# Nanobody Replacements against an Initiation Factor 2 Subunit Family Protein from Thermosipho

The most distinctive residue of this target site is a phenylalanine on a helix, on which three separate side chains of the starting nanobody pack. The target is the initiation factor 2 subunit family protein from Thermosipho, and the sequence used may be one domain of it. All structures and binding changes reported here were computed, and none was measured.

Target sequence: MERLKIINDFVNLVKEGSIEVANWILDKFESIDYDTTKILIKDFIFLKPDMSVIRWIEKKLNENLSIAQIKKELNNSLNETLENATKFFNFEASVVTISNSQTLFEFFKKINHKLNIYIPESRPGGEGFTLFEKLSNLHHNIKLINDMEIHKFVQISDYAISSADGILENGDIVNKIGTKLLAITATYYNKPFFVIADKTKYFGQIPKDSIFEIVPKSLITAIIT

Starting nanobody sequence: QVQLQESGGGLVQAGGSLRLSCAASGNTRGIAIMGWYRQAPGKERELVASIKLGGSTDYADSVKGRFTISRDNAKNTVYLQMNSLKPEDTAVYYCAAETVSGPLSRVEVGGNFDYWGQGTQVTVSS

Predicted complex (target, then binder):
């Protein structure tokens, strides 16, 4: 009964990004028998196979790390990546981003210089609305745009940026649908396309769910990790 | 690879103005910083001005208020507007670019420029 409720709640995490899903998993695992967590993580991987951080959690459970240690490692990995990214992007800019990513939210929160941030709606899922709401209390100029307007706002922006749900060995990334359109558009207008992704994302595989896609490394200017 | 081509140098009288241009070609998407250096005879090469991807600028003290760096991203071109020129500004002016690519952990500000132009002579007569 409790396992079925946890699985049902997990399936309903449809607008959340990989790091939000990972934290949700680890929070649930704090109150669950450790051997049961090793069973549940396999169910979670089956249900969301394209969020590579979930495979990273399984690896840590198989190494017999405690839930507290796994949470600490996840937080340290994210913070290291955010420090690197905020040092690199320490200037005023106009930017097009995409999806609802905890990594992107924390990045924009840490940027002291004022940004113009354009966020596509990301229909049908609407992840852009969620990121827009999260950013609305920050000091940046935030604009929600239609998905079909991406080309217009990339043209007037300095760069495009996304996170990743997975990184493949060949340097390609896996992310939510629409990310490749952003990357193609940035390439056409000769604008850089950056990816912010911590080391827990290096468990990427060919996507199985149609809401995820591959963005070829040839479209990616750099991955900040 | 990035290629940089300077233009706009020449001879000008003190108090005059020149506008230098630097057109970048090749794999330009990764250019994070562009800038101008100058080298006078018998002197070390010095940074004159730089501009980062987002438009923030840095200037040598000797040119502040007289020189303005700007960037036209559509043309992959950086400009140096030089006003109130002095004989001390006489030098070969070099365009430079610093690029980023692949996995990054850090990019140092005031960094090591990867690509350099051939240079353009600016001569300011009294």
């Amino acid at each position: 009964m409790e396992r079925l409720k946890i699985i049902n709640d997990f399936v309903n995490l449809v607008k959340e990004g990989s790091i939000e899903v990972a934290n949700w998993i680890l929070d649930k695992f704090e109150s669950i028998d450790y051997d049961t967590t090793k069973i549940l993580i396999k169910d979670f991987i089956f249900l969301k196979p394209d969020m590579s951080v979930i495979r990273w959690i399984e690896k840590k459970l198989n190494e017999n790390l405690s839930i507290a240690q796994i949470k600490k490692e996840l937080n340290n990995s994210l913070n290291e990546t955010l420090e690197n990214a905020t040092k690199f992007f320490n200037f005023e800019a106009s930017v097009v981003t995409i999806s609802n990513s905890q990594t992107l939210f924390e990045f924009f929160k840490k940027i002291n210089h004022k940004l113009n941030i354009y966020i596509p709606e990301s229909r049908p899922g609407g992840e852009g609305f969620t990121l827009f709401e999260k950013l609305s209390n920050l000091h940046h100029n935030i604009k929600l745009i239609n998905d079909m307007e991406i080309h217009k706002f990339v043209q007037i922006s300095d760069y495009a940026i996304s996170s990743a749900d997975g990184i493949l060995e060949n340097g390609d990334i896996v992310n939510k649908i629409g990310t490749k359109l952003l990357a193609i558009t940035a390439t056409y207008y000769n604008k850089p396309f950056f990816v912010i992704a911590d080391k827990t994302k290096y468990f990427g595989q060919i996507p199985k769910d149609s809401i995820f896609e591959i963005v070829p490394k040839s479209l990616i200017t750099a991955i900040i990790t | 690879q990035v290629q940089l081509q300077e233009s706009g140098g020449g001879l000008v009288q003190a108090g005059g103005s020149l506008r230098l241009s630097c057109a970048a070609s090749g794999n330009t998407r990764g250019i994070a910083i562009m800038g101008w250096y100058r080298q006078a005879p018998g002197k070390e090469r010095e940074l004159v001005a730089s501009i980062k991807l987002g438009g923030s600028t840095d200037y040598a003290d000797s040119v502040k208020g007289r020189f303005t760096i700007s960037r036209d991203n559509a043309k992959n071109t950086v400009y140096l507007q030089m006003n109130s020129l002095k004989p001390e500004d006489t030098a070969v002016y070099y365009c430079a670019a610093e690029t980023v690519s692949g996995p990054l952990s850090r990019v140092e500000v005031g960094g090591n420029f990867d690509y350099w132009g051939q240079g353009t002579q600016v001569t300011v007569s009294s």

Residues are numbered sequentially along each chain. The phenylalanine is target F88, and binder A32, V100 and V107 pack on it. Nearby, binder L53 lies on target F91, Y159, P192 and F194. Binder R29 reaches the target loop around N190, and G102 and L104 form backbone hydrogen bonds with the target strand at I223. Binder R106 hydrogen-bonds to N84 but sits close to K87, which has the same charge.

1. The first mutant carried two CDR3 replacements, S to Y at position 101 and L to V at position 104. Predicted affinity was essentially unchanged, and the starting nanobody remained the best design so far. Y101, like S101, only brushed target T221 and A222. L104 had packed on A222 and I224; V104 lost that packing but kept backbone hydrogen bonds, now to I223 and T225. These bonds may have offset the smaller side chain.

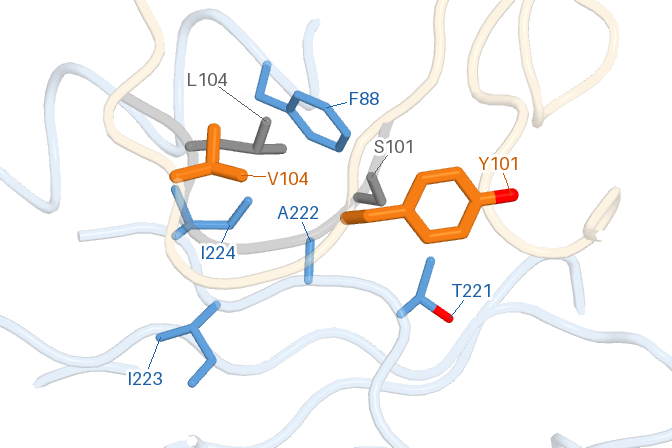
Close-up of the replacements L to V at position 104 and S to Y at position 101, with the old side chains gray, the new ones orange and target residues F88, T221, A222, I223 and I224 blue. Dashes in these pictures mark polar contacts in a single prediction; some don't hold up in repeat predictions, and the text doesn't count them.

2. The next mutant combined L to Q at position 53 in CDR2 with S to L at position 101 in CDR3. It was a far poorer predicted binder and was dropped. L53 had covered target F91, Y159, P192 and F194, whereas S101 made only slight contact with T221 and A222. The model settled on no reliable placement for the mutant. Polar glutamine probably suits that largely hydrophobic patch less well than leucine, though L101 may have contributed.

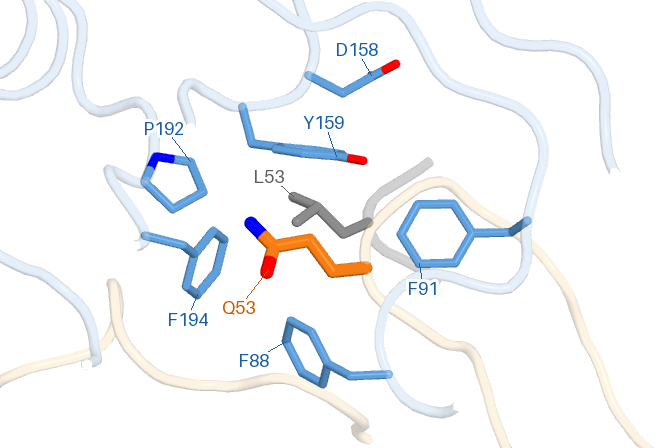
Close-up of the replacement L to Q at position 53, with target residues F88, F91, D158, Y159, P192 and F194.

3. Three CDR3 replacements were then made together: V to A at position 100, P to G at 103 and S to D at 105. This mutant was predicted to impair binding, so the starting nanobody stayed in place. V100 had packed on target F88 and F194, while P103 and S105 sat at the edge of the contact, near T225. No dependable new contacts were modelled. Alanine's smaller side chain offers less surface to the two phenylalanines, a possible reason, but the three effects cannot be separated.

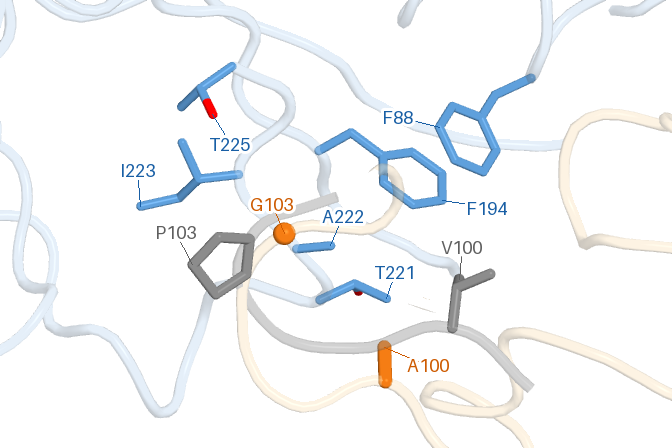
Close-up of the replacements V to A at position 100 and P to G at position 103, with target residues F88, F194, T221, A222, I223 and T225.

4. This mutant paired T to S at position 28 in CDR1 with K to A at position 52 in CDR2 and S to Y at position 105 in CDR3. Predicted affinity fell sharply, and the mutant was not kept. T28 had hydrogen-bonded to target N190, K52 had touched F91 lightly, and S105 had lain near N84 and T225. The mutant's own pose was uncertain, and these modest contacts do not explain so large a fall.

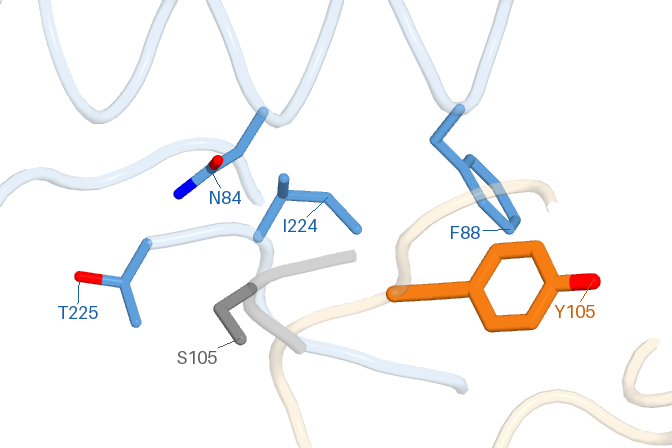
Close-up of the replacement S to Y at position 105, laid onto the earlier design's pose, with target residues N84, F88, I224 and T225.

5. Again in CDR3, V to P at position 100, S to K at 101 and S to W at 105 were combined. The result was a poorer predicted binder, and the best design so far did not change. V100 had supplied packing on target F88 and F194; S101 and S105 had made only marginal contacts. Proline restricts the backbone, which may have disturbed the loop, but with no trustworthy pose the fault cannot be assigned to one replacement.

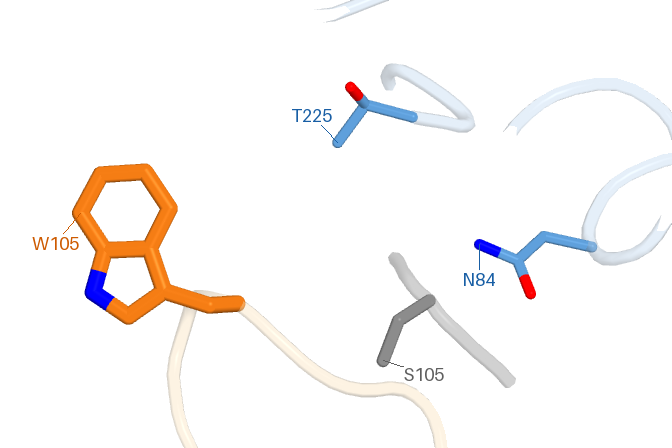
Close-up of the replacement S to W at position 105, laid onto the earlier design's pose, with target residues N84 and T225.

6. R to S at position 29 in CDR1 was joined by S to G at position 101 in CDR3. Binding was predicted to be severely impaired, and the pair was discarded. R29 had hydrogen-bonded to target T187 and to the backbone of K191 and L219, and had packed on T187 and N190. Serine is probably too short to make all those contacts. S101 had touched the target only slightly, but its replacement was not tested separately here.

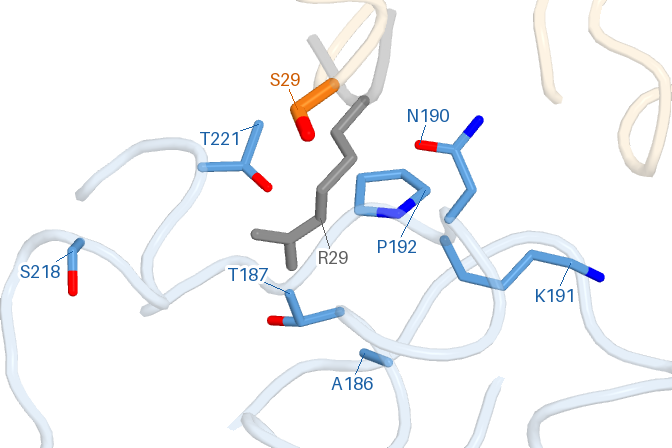
Close-up of the replacement R to S at position 29, laid onto the earlier design's pose, with target residues A186, T187, N190, K191, P192, S218 and T221.

7. R to S at position 29 was made again, now with L to K at position 53 and R to L at position 106. This mutant, too, was a far poorer predicted binder and was not carried forward. It altered the arginine on the T187–N190 side of the target, the leucine on the F91 patch and the arginine bonded to N84. R106 also lay near the like-charged K87, yet removing its charge did not rescue the mutant. Losing several well-used side chains at once is a plausible cause.

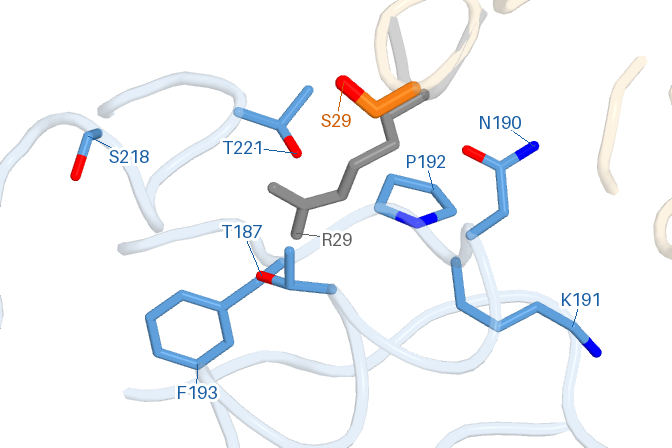
Close-up of the replacement R to S at position 29, laid onto the earlier design's pose, with target residues T187, N190, K191, P192, F193, S218 and T221.

8. A single replacement followed, L to A at position 104 in CDR3. It was predicted to impair binding, and L104 was retained. That leucine had packed on target A222 and I224 while its backbone bonded to I223. The mutant had no well-defined interface in the model. Alanine has much less hydrophobic surface to offer the strand, which probably accounts for at least part of the loss.

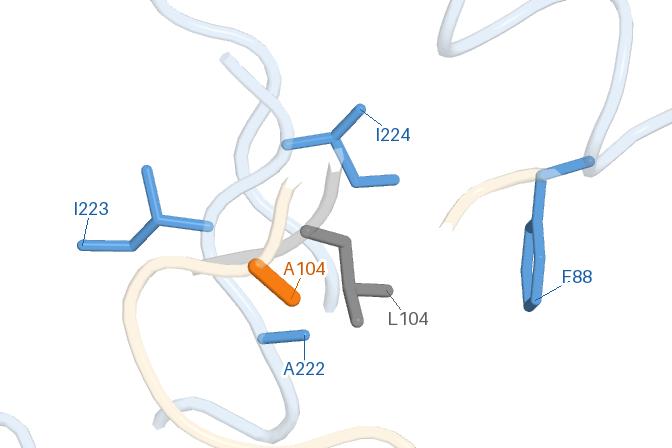
Close-up of the replacement L to A at position 104, with target residues F88, A222, I223 and I224.

9. V to L at position 107, also in CDR3, was tested alone. The mutant was a poorer predicted binder, and valine was kept. V107 had packed on target F88. Leucine is just as hydrophobic in character but larger, so the space here may not accommodate it; the uncertain pose leaves this unconfirmed.

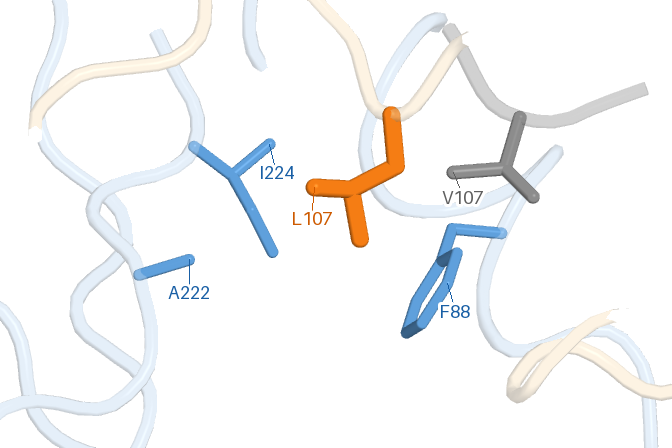
Close-up of the replacement V to L at position 107, with target residues F88, A222 and I224.

10. P to W at position 103 in CDR3 was the next single replacement. Predicted affinity rose, and the mutant became the best design so far. P103 had barely met target I223 and T225, whereas W103 packed on both and on I167 and Y202. The larger aromatic surface probably helped. Elsewhere, K52 gained a hydrogen bond to N90, and the R106 backbone gained one to N84.

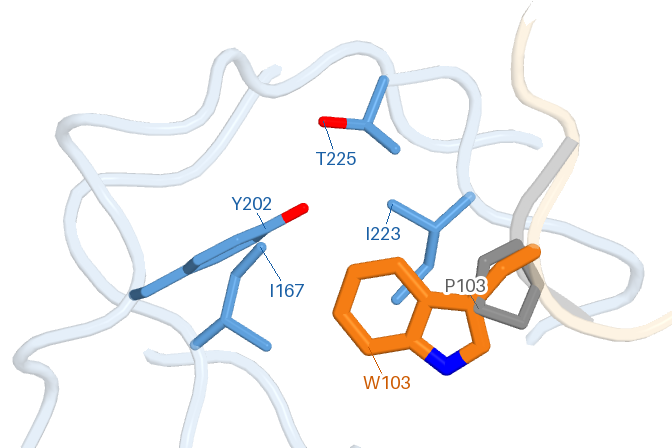
Close-up of the replacement P to W at position 103, with target residues I167, Y202, I223 and T225.

11. With W103 in place, A to M at position 32 in CDR1 was combined with S to T at 101 and W to I at 103 in CDR3. The mutant was a better predicted binder and was carried forward with all three replacements. M32 packed on target F88, F89, F91 and F194, where A32 had reached only F88. I103 kept packing on I223 but gave up I167, Y202 and T225, and T101 stayed peripheral. Methionine's longer hydrophobic side chain may have outweighed the lost tryptophan contacts, though the replacements were not separated.

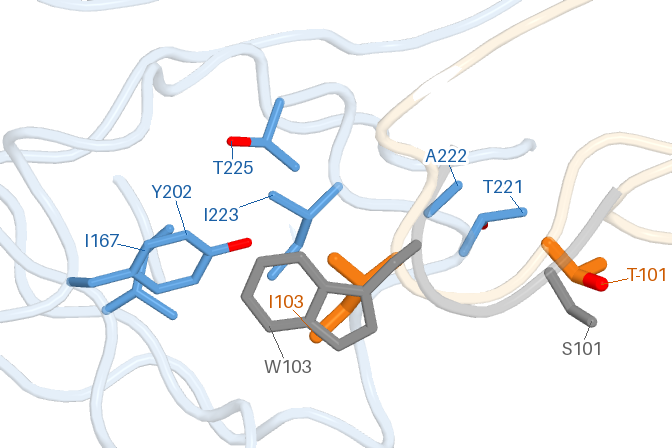
Close-up of the replacements W to I at position 103 and S to T at position 101, with target residues I167, Y202, T221, A222, I223 and T225.

12. V to F at position 109, near the end of CDR3, was made alone. It left predicted affinity about where it was, so V109 stayed. The valine had packed on target K87 and F88; the phenylalanine packed only on K87. Its added bulk may simply have compensated for the contact lost.

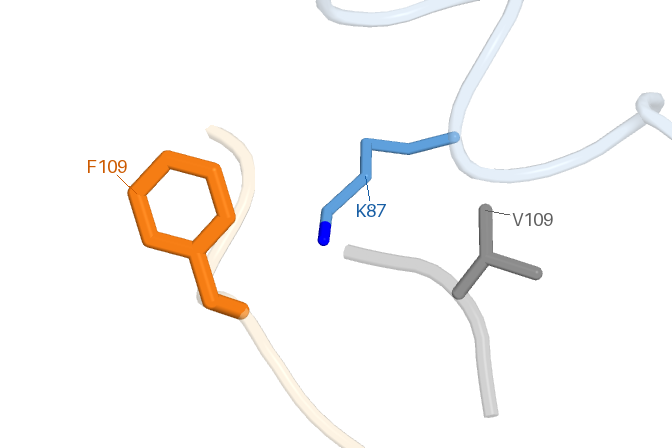
Close-up of the replacement V to F at position 109, the old binder laid onto the new pose, with target residue K87.

13. Position 29 in CDR1 was revisited with a single replacement, R to Y. Binding was predicted to be impaired, and the arginine remained. Y29 packed on and hydrogen-bonded to target N190, but the contacts with T187 and the backbone of K191 and L219 disappeared, as did T28's bond to N190. Tyrosine lacks arginine's charge and makes fewer hydrogen bonds, a likely disadvantage here.

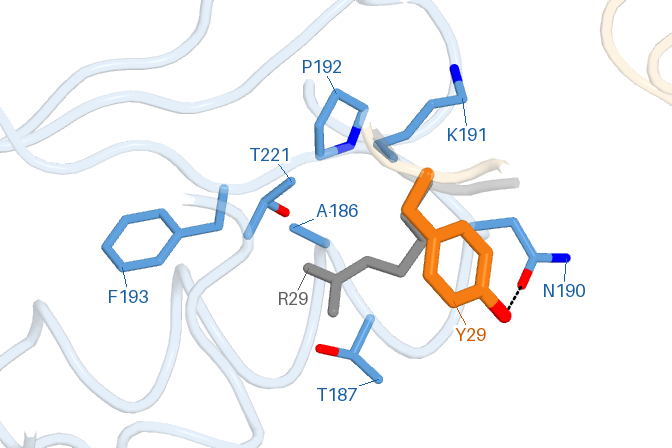
Close-up of the replacement R to Y at position 29, with target residues A186, T187, N190, K191, P192, F193 and T221.

14. In CDR2, S to G at position 56 was tested alone. No clear change in predicted affinity resulted, and the best design so far stood. S56 had only grazed target F91, and G56 made no lasting contact. Some contacts of T28, R29 and V107 also vanished from the model, so the contacts do not fully explain the level result.

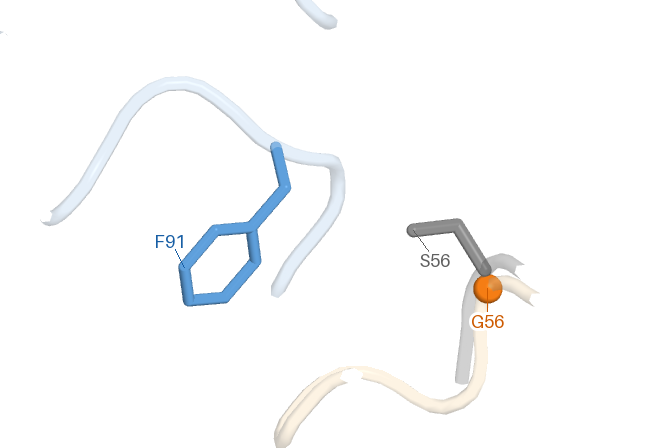
Close-up of the replacement S to G at position 56, with target residue F91.

15. V to N at position 100 and G to T at 102, both in CDR3, were introduced together. The mutant was a far poorer predicted binder and was abandoned. V100 had packed on target F88 and F194, and G102 had formed backbone hydrogen bonds with T221 and I223. Polar asparagine is probably a poor partner for two phenylalanines, but the effect of T102 was not isolated, and the new pose was unreliable.

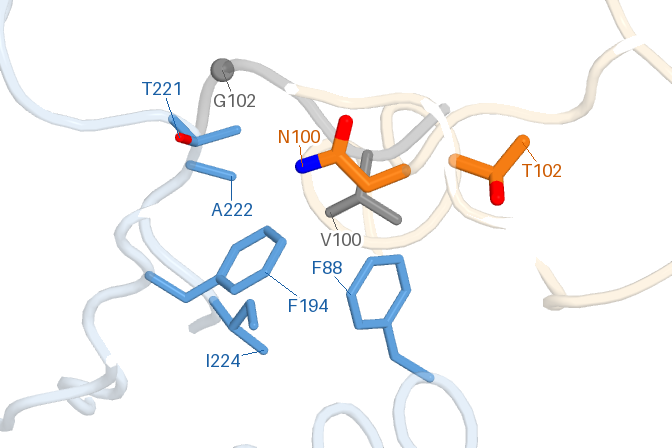
Close-up of the replacements V to N at position 100 and G to T at position 102, with target residues F88, F194, T221, A222 and I224.

16. G to L at position 54 in CDR2 was combined with E to F at position 108 in CDR3. A large drop in predicted affinity followed, and neither replacement was kept. G54 had sat lightly against target F91, E92, A93 and D158; E108 had made no stable contact. Leucine's bulk may have crowded the first site, although F108 could also be responsible.

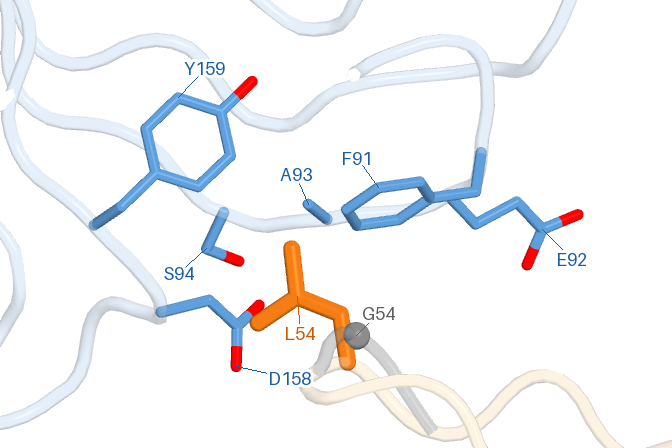
Close-up of the replacement G to L at position 54, laid onto the earlier design's pose, with target residues F91, E92, A93, S94, D158 and Y159.

17. R to N at position 106 and E to K at 108, both in CDR3, were made together. The mutant was a far better predicted binder and became the best design so far. R106 had only skimmed target N84; N106 hydrogen-bonded to K87 and, through its own backbone, to N84. K108 packed on K87, where E108 had touched nothing. Neutral, polar asparagine may suit K87 better than arginine, but K108 adds a positive charge nearby, so charge relief alone cannot explain the gain.

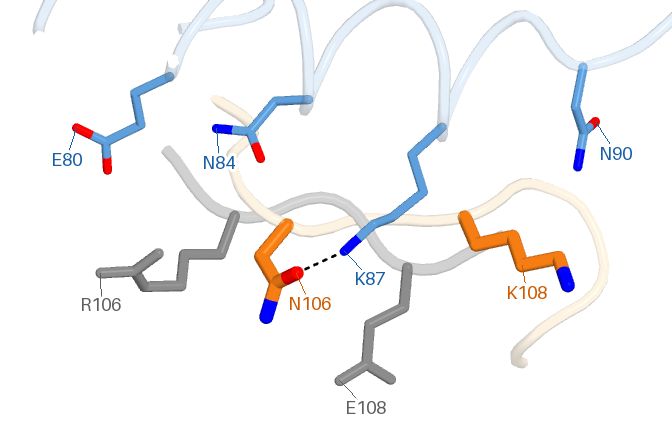
Close-up of the replacements R to N at position 106 and E to K at position 108, with target residues E80, N84, K87 and N90.

This last mutant was the best overall, and a far better predicted binder than the starting nanobody. It differs from the start by M32, T101, I103, N106 and K108.

Final nanobody sequence: QVQLQESGGGLVQAGGSLRLSCAASGNTRGIMIMGWYRQAPGKERELVASIKLGGSTDYADSVKGRFTISRDNAKNTVYLQMNSLKPEDTAVYYCAAETVTGILSNVKVGGNFDYWGQGTQVTVSS

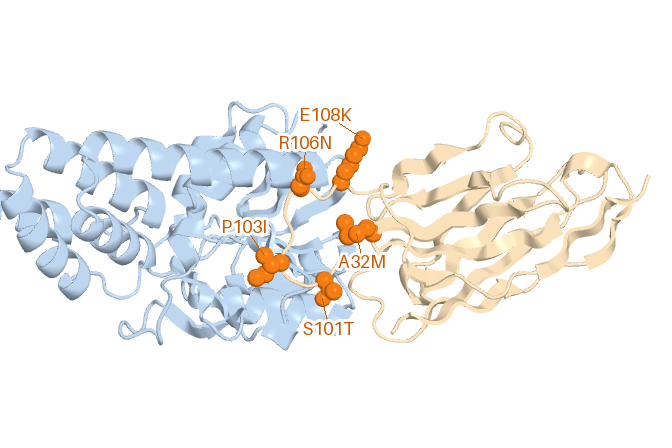
The whole final complex, with the target pale blue, the binder pale orange and the side chains that differ from the start shown as orange spheres.

Overall, the predictions favor a binder that covers F88 and its neighbors F91 and F194 with hydrophobic side chains. Valine is preferred at 100, where every replacement failed in company, and at 107, where leucine alone was worse. Methionine at 32 belonged to an improved combination. Leucine at 53 suits the F91 patch, and its polar or charged substitutes appeared only in much poorer mutants.

At position 29, the predictions favor a long, charged arginine for the N190 loop. Along the I223 strand, position 104 needs more than alanine: leucine served well, and valine was tolerated alongside Y101. Glycine at 102 is the safer choice, though its replacement was never isolated. Position 103 gained from tryptophan, and isoleucine was acceptable in combination.

Near N84 and K87, asparagine at 106 with lysine at 108 was favored as a pair. Bulk at 54 and replacements of serine at 105 are best avoided, with the caution that both were tested only in combinations. Positions 56 and 109 appear more forgiving.